Researcher: The target is a Hedgehog/Intein (Hint) domain-containing protein from Alphaproteobacteria.

Target sequence: MPILDIFDDHHNGLTGPICGGFDVTPDDATDLPQMTRGVMVGSVGDVAVVLKSGDAITLPALSPGVIYPVRITRVLATGTTASGIKGLI

Starting minibinder: GKIYIFEIGNYNVKLEINEFPKFKMVTIKARRKDDTDESNWIELGGIFVEDDYEETEELALEFVEPYKKENPELYEVMKKAIKMAVELVKQ

Backbone model:
Amino acid sequence: MPILDIFDDHHNGLTGPICGGFDVTPDDATDLPQMTRGVMVGSVGDVAVVLKSGDAITLPALSPGVIYPVRITRVLATGTTASGIKGLI
Amino acid sequence: GKIYIFEIGNYNVKLEINEFPKFKMVTIKARRKDDTDESNWIELGGIFVEDDYEETEELALEFVEPYKKENPELYEVMKKAIKMAVELVKQ
């Protein structure tokens, strides 16, 4: 008999968009495992990215504790000064 | 970039719009309306808009929803600021 599932729909409520995320290692040559819907940083800094459109831009001076809604396919090592970067899905 | 300051509830909200060739960036900061110390602006969020204004607004509003219970006053300020930011970049 399996252990009772205490995380049914009534107990878990809504799973919001912030439930999905992954740690980012900036890499000029490698796409993220998934396109983001948001990004966060652990330290103040710039995050150089490739957007859904394919354009390369730098998101300047991002702040910890803020969720930035943005569709990103890659985080570049060149130009990124922030640390603790998380991609949200 | 262009700076807009609005009073929303008990906060002054500062929106700064920076335009780039293929996108616009809006930084959203707030400070209590009775506070005059420039170092007390707190960044609430930022949005990066290409040409999909409605998707950008929807996504931004989704990310604010989890804060509704924790800080309902600021949650309402953030929602209004996001909507104003999107309207300004459409101009």
């Amino acid at each position: 008999m399996p252990i009772l599932d205490i995380f049914d729909d009534h107990h878990n409520g809504l799973t919001g968009p912030i439930c999905g995320g992954f740690d980012v290692t900036p890499d000029d040559a490698t796409d993220l495992p998934q396109m983001t819907r948001g990004v966060m940083v652990g330290s103040v800094g710039d995050v150089a990215v490739v957007l859904k459109s394919g354009d390369a831009i730098t998101l300047p001076a991002l702040s910890p504790g803020v969720i930035y809604p943005v569709r990103i396919t890659r985080v570049l090592a060149t130009g990124t000064t922030a640390s603790g970067i998380k991609g949200l899905i | 970039g262009k700076i807009y300051i609005f009073e929303i509830g008990n906060y002054n909200v500062k929106l700064e719009i920076n335009e780039f060739p293929k996108f616009k960036m809006v930084t959203i900061k707030a400070r209590r309306k009775d506070d005059t110390d420039e170092s007390n602006w707190i960044e609430l969020g930022g949005i990066f808009v290409e040409d999909d204004y409605e998707e950008t607004e929807e996504l931004a509003l989704e990310f604010v929803e989890p804060y509704k219970k924790e800080n309902p006053e600021l949650y309402e300020v953030m929602k209004k600021a996001i909507k104003m930011a999107v309207e300004l970049v459409k101009q």

Modeller: Every structure and effect here comes from a structural model, so each is a prediction that remains unverified.

Researcher: Take p.Ile47Val/p.Glu55Gln. Binder Ile47 grazes target Pro69, and Glu55 forms a salt bridge with target Arg71. Does this mutant hurt predicted binding?

Modeller: Yes, it suffers badly, and no reliable pose emerges. Glutamine lacks the bridging charge and valine has less reach, so either could be responsible. The starting design remains our template, the best so far.

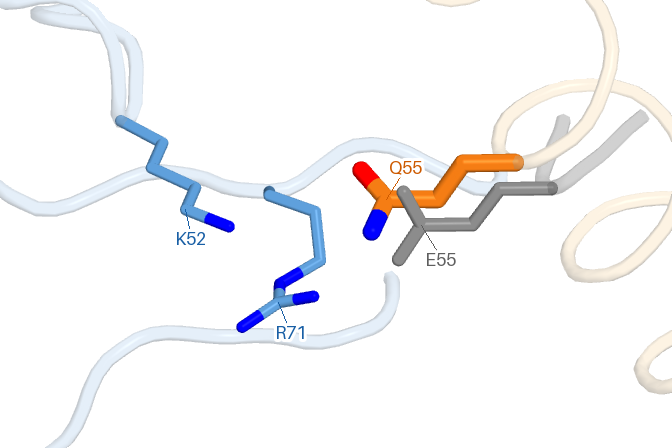
The p.Glu55Gln site with target Lys52 and Arg71, showing the old side chain in gray, the new in orange and target residues in blue. Here and below, any dashes link polar atoms that lie close in one sampled model; the description keeps to bonds found in a majority of the models.

Researcher: Binder Glu50 touches target Leu51, hydrogen-bonds to Ser53 and lies near the like-charged Asp55; binder Ala60 brushes target Pro69. Might p.Glu50Gly/p.Ala60Glu bind more poorly?

Modeller: Yes, far poorer binding is expected, again without a dependable pose. Glycine gives up side-chain contacts, while glutamate puts charge beside a nonpolar ring; either may hurt.

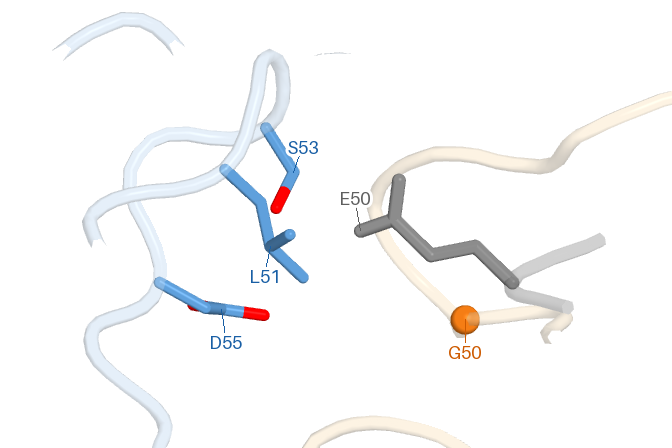
The p.Glu50Gly site, overlaid on the earlier pose, with target Leu51, Ser53 and Asp55.

Researcher: Would p.Glu62Met disrupt binding? This helix glutamate touches target Pro17 and pairs with Arg37.

Modeller: No, predicted binding looks about the same, and the template stays. The pose shifts and methionine lies against target Arg37, perhaps making up for the lost salt bridge.

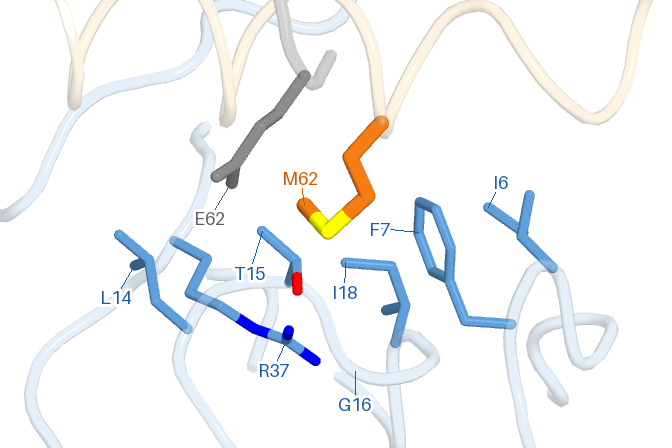
The p.Glu62Met site with target residues including Ile18 and Arg37.

Researcher: Back to the loop glutamate beside target Leu51, Ser53 and Asp55: does p.Glu50Phe weaken the hold?

Modeller: No, the modelled hold becomes much firmer. The ring meets target Leu51, Ile57 and Val70, while binder Ile47, Leu59 and Phe63 gain contacts too. Covering a hydrophobic patch and removing charge repulsion probably outweigh the lost hydrogen bond. This becomes the template.

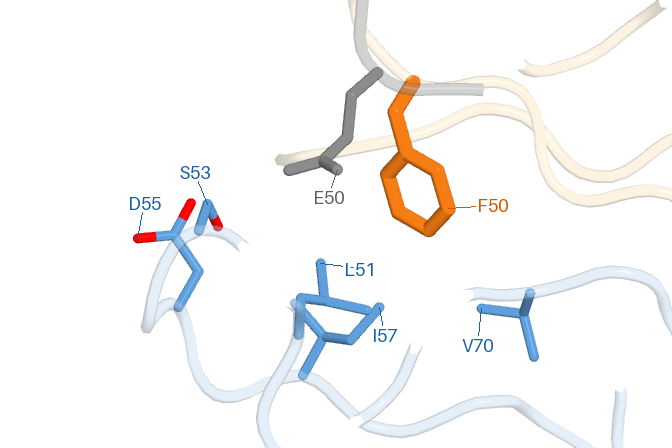
The p.Glu50Phe site with target Leu51, Ser53, Asp55, Ile57 and Val70.

Researcher: On a binder strand, Glu43 hydrogen-bonds to target Ser63 and touches Val66. Before I order p.Glu43Ser, does it hurt binding?

Modeller: Yes, predicted binding suffers, so we leave it out. Serine only skims target Ile3, Leu4 and Val66, and seems too short to reach Ser63.

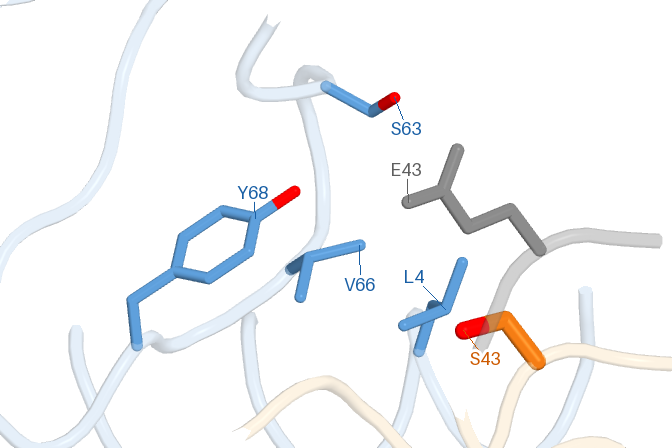
The p.Glu43Ser site with target Leu4, Ser63, Val66 and Tyr68.

Researcher: Binder Lys22 rests on target Ile57, and binder Pro66 on target Pro17. Might p.Lys22Leu/p.Pro66Val bind more poorly?

Modeller: No; predicted binding is similar, and neither is kept. Leucine touches target Asp55 and Ile57, valine meets Leu4 and Leu14, and binder Glu55 loses a salt bridge to target Lys52. Gains and losses may cancel.

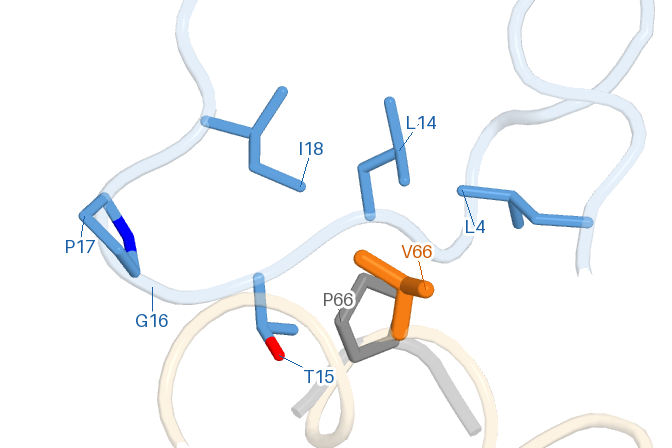
The p.Pro66Val site with target residues including Leu4, Leu14 and Pro17.

Researcher: Binder Leu59 sits against target Arg37, Pro69 and Val70, and binder Glu62 pairs with that arginine. Would p.Leu59Phe/p.Glu62Lys disrupt binding?

Modeller: Yes, severely in the model. Phenylalanine keeps those neighbours and adds target Arg71, but lysine finds no stable partner, and binder Glu55, Ala60 and Phe63 lose contacts. Since methionine was tolerated at 62, I suspect charge repulsion or crowding by the ring more than the missing bridge.

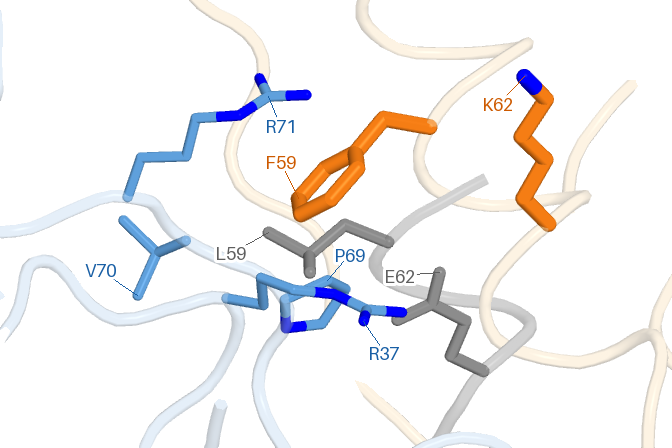
The p.Leu59Phe/p.Glu62Lys sites with target Arg37, Pro69, Val70 and Arg71.

Researcher: Binder Ala60 lies against target Pro69. Does p.Ala60Pro loosen the hold?

Modeller: Yes, the predicted hold is greatly reduced. Proline still touches target Pro69, but the pose moves and binder Leu59 loses target Arg37, Pro69 and Val70. Lacking a backbone amide hydrogen, proline probably distorts the helix.

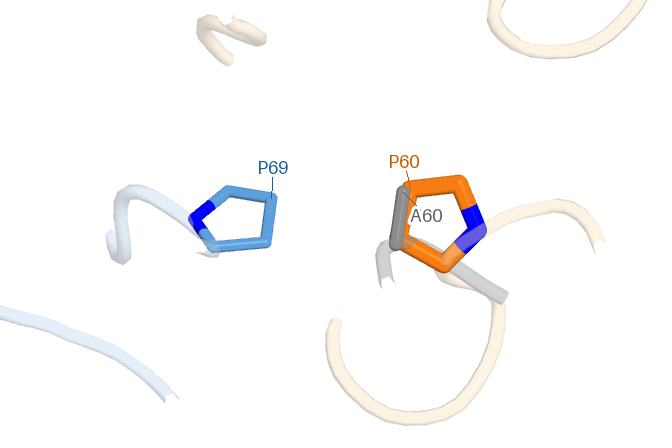
The p.Ala60Pro site with target Pro69.

Researcher: Binder strand residues Ile42 and Leu44 make no lasting target contact. Does p.Ile42Val/p.Leu44Ile hurt binding?

Modeller: No, it is predicted to help. In a shifted pose, Val42 meets target Leu4 and His11, Ile44 meets Phe7, and binder Tyr11 reaches target Leu4 and Ile6. Binder Pro66 trades target Pro17 for Ile18. The pair may fit the target's hydrophobic N-terminal stretch better, though I cannot credit either alone. Both enter the template.

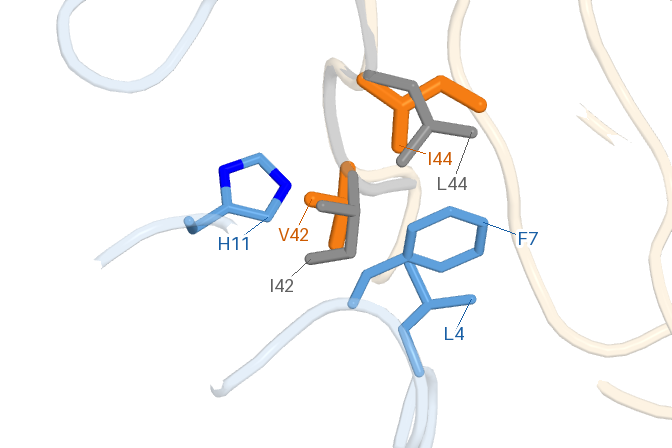
The p.Ile42Val/p.Leu44Ile sites with target Leu4, Phe7 and His11, the old binder overlaid on the new pose.

Researcher: Binder Glu43 now hydrogen-bonds to target Ser63 and Tyr68, has a backbone hydrogen bond with His11, and touches Val66. Might p.Glu43Gln bind more poorly?

Modeller: No; it should bind better, by prediction, and joins the template. Glutamine retains target Ser63, Tyr68 and Val66, though not His11. Binder Tyr11 swaps target Leu4 for Ile3, and binder Glu73 leaves target Ile6. Unlike serine, glutamine preserves the reach, and a neutral group may be cheaper to bury than a charge.

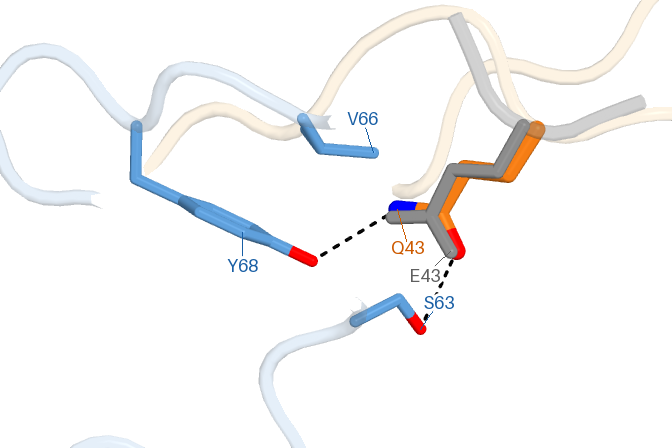
The p.Glu43Gln site with target Ser63, Val66 and Tyr68.

Researcher: Binder Phe20 leans on target Pro60. Would p.Phe20Tyr disrupt binding?

Modeller: No, computed binding looks undisturbed. The ring keeps that contact and the hydroxyl apparently adds little, so the template is unchanged.

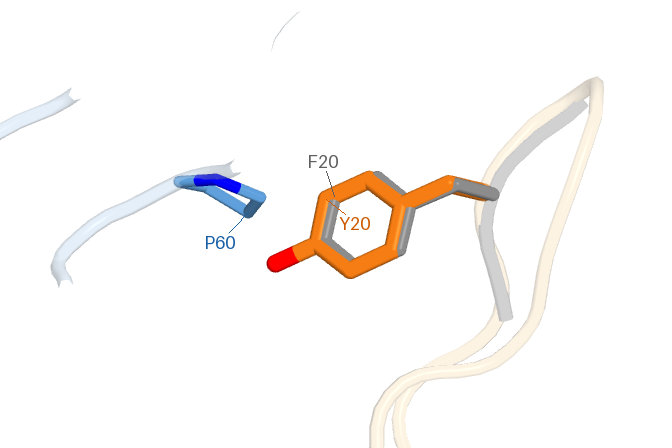
The p.Phe20Tyr site with target Pro60.

Researcher: Binder Leu59 now spans target Arg37, Pro69, Val70 and Arg71. Does p.Leu59Val reduce the hold?

Modeller: Yes, the predicted hold is weaker. Valine reaches only target Pro69, which binder Ala60 no longer touches. Valine is shorter and less suited to helices, so leucine probably fits this site better.

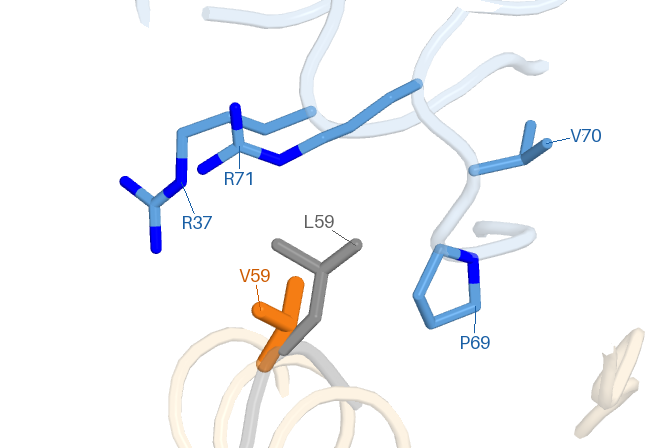
The p.Leu59Val site with target Arg37, Pro69, Val70 and Arg71.

Researcher: Binder Phe23 covers target Ile57 and Pro60, while binder Asp35 has no regular partner on the target. Does p.Phe23Tyr/p.Asp35Glu hurt binding?

Modeller: Yes, modelled binding suffers. Tyrosine keeps target Ile57 and hydrogen-bonds to the Thr58 backbone, but loses Pro60; Glu35 remains unengaged. That exchange of packing for a polar bond is the likelier cause, although it isn't isolated.

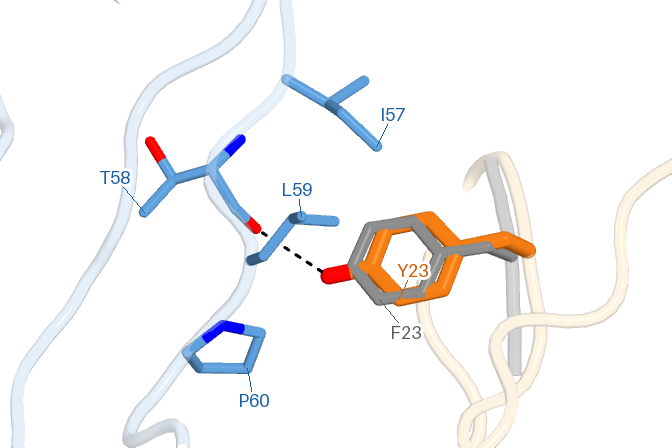
The p.Phe23Tyr site with target Ile57, Thr58, Leu59 and Pro60.

Researcher: Binder Glu70 grazes target His11, Thr15 and Gly16, and binder Asn71 hydrogen-bonds to the target's Ile6 backbone. Might p.Glu70Leu/p.Asn71Asp bind more poorly?

Modeller: No; similar binding is expected, and the template stands. Neither new residue settles against the target, suggesting the old contacts contribute little.

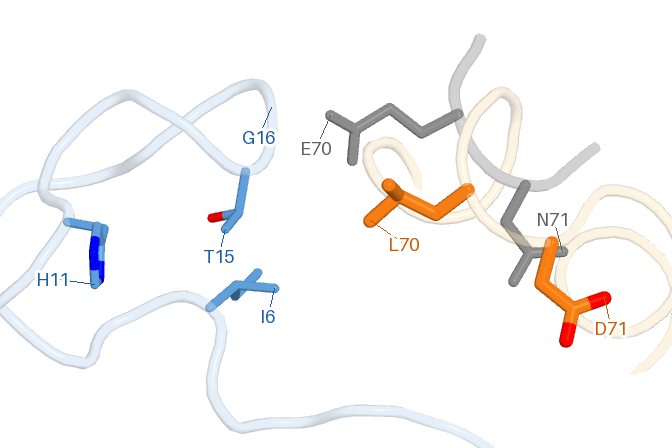
The p.Glu70Leu/p.Asn71Asp sites with target Ile6, His11, Thr15 and Gly16.

Researcher: Would p.Asn71Ser alone, replacing that same partner of target Ile6, disrupt binding?

Modeller: No, predicted binding is much the same. Serine touches target His10 instead, so the hydrogen bond again looks dispensable. We keep asparagine.

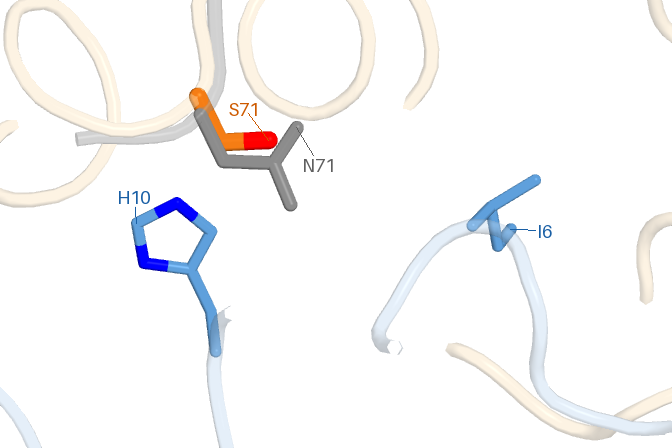
The p.Asn71Ser site with target Ile6 and His10.

Researcher: Binder Phe48 nestles among target Leu59, Pro60, Leu62 and Tyr68. Does p.Phe48Tyr weaken the hold?

Modeller: No, the computed hold is essentially unaffected. Tyrosine keeps those neighbours and hydrogen-bonds to the target's Pro60 backbone. Binder Met25 and Glu70 gain contacts, but Phe50 loses target Val70 and Phe63 loses target Cys19, perhaps evening things out. Phenylalanine stays.

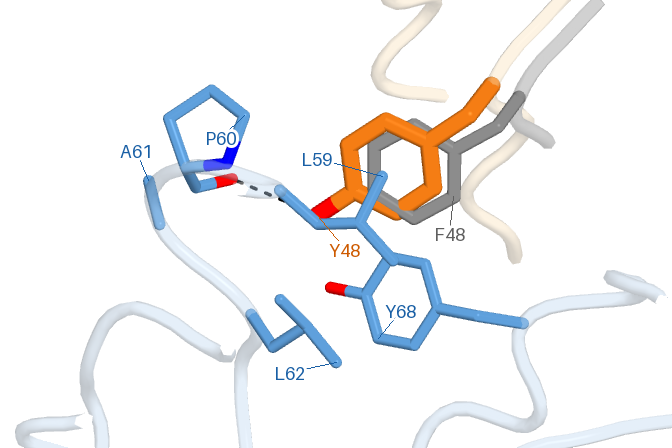
The p.Phe48Tyr site with target Leu59, Pro60, Ala61, Leu62 and Tyr68.

Researcher: Binder Tyr67 rests on target Pro17. Does p.Tyr67Trp hurt binding?

Modeller: No, the prediction is essentially neutral. Tryptophan contacts target Leu14 instead, seemingly an even trade, and isn't carried forward.

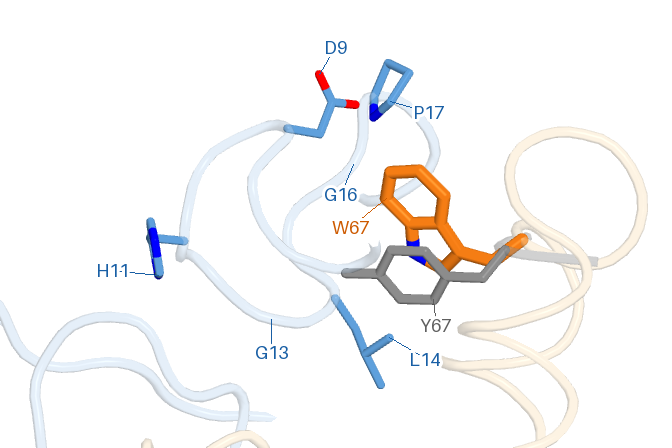
The p.Tyr67Trp site with target residues including Leu14 and Pro17.

Researcher: Binder Phe50 covers target Leu51, Ile57 and Val70; binder Phe63 sits among target Cys19, Arg37, Gly38, Ile67, Pro69 and Leu88. Might p.Phe50Leu/p.Phe63Tyr bind more poorly?

Modeller: Yes, much poorer binding is expected. Leucine reaches only target Leu51. Tyrosine hydrogen-bonds to the target's Gly38 backbone but loses Cys19 and Leu88, while binder Ile47 gains target Pro69. Thinner hydrophobic packing at either site could explain the drop.

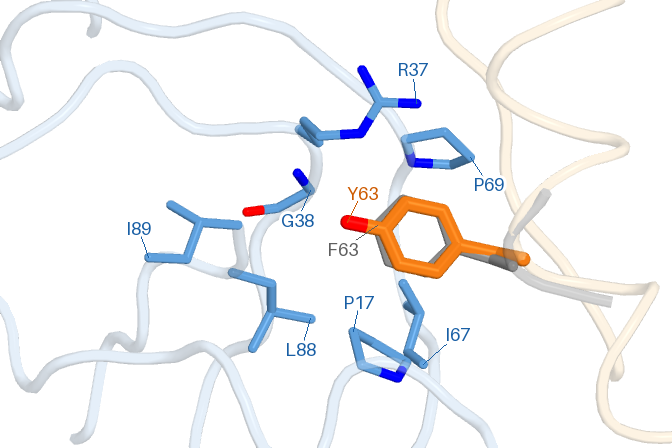
The p.Phe63Tyr site with target residues including Arg37, Gly38, Ile67, Pro69 and Leu88.

Researcher: Which design comes out best overall?

Modeller: The template carrying p.Ile42Val/p.Glu43Gln/p.Leu44Ile/p.Glu50Phe, which has a confidently modelled interface and is predicted to bind far better than the start.

Final sequence: GKIYIFEIGNYNVKLEINEFPKFKMVTIKARRKDDTDESNWVQIGGIFVFDDYEETEELALEFVEPYKKENPELYEVMKKAIKMAVELVKQ

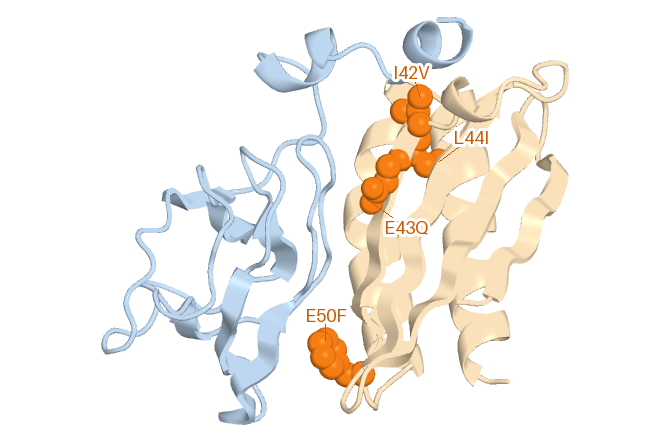
The final complex, with the target pale blue, the binder pale orange and side chains differing from the start as orange spheres.

Researcher: What does this target want from a binder?

Modeller: The predictions favor broad hydrophobic coverage. The clearest case is phenylalanine at binder position 50, over target Leu51, Ile57 and Val70. Binder Phe23 and Phe63 cover neighbouring surfaces, position 48 accepts phenylalanine or tyrosine, and Leu59 fits against target Pro69 and Val70. Binder Val42 and Ile44 together engage the target's N-terminal stretch.

At binder position 43, a long, neutral, polar side chain is favored for reaching target Ser63 and Tyr68. Binder Glu55 and Glu62 complement target Arg71 and Arg37, though methionine can serve at 62. Binder positions 20, 67 and 71 tolerate the changes tried.

The predictions argue against shortening binder residues 43 or 59, and against proline at 60. Less certainly, since these came in paired substitutions, they disfavor a smaller residue at 50, glutamate at 60, lysine at 62, losing the charge at 55, and hydroxyls at 23 or 63 that gain a hydrogen bond at the expense of packing.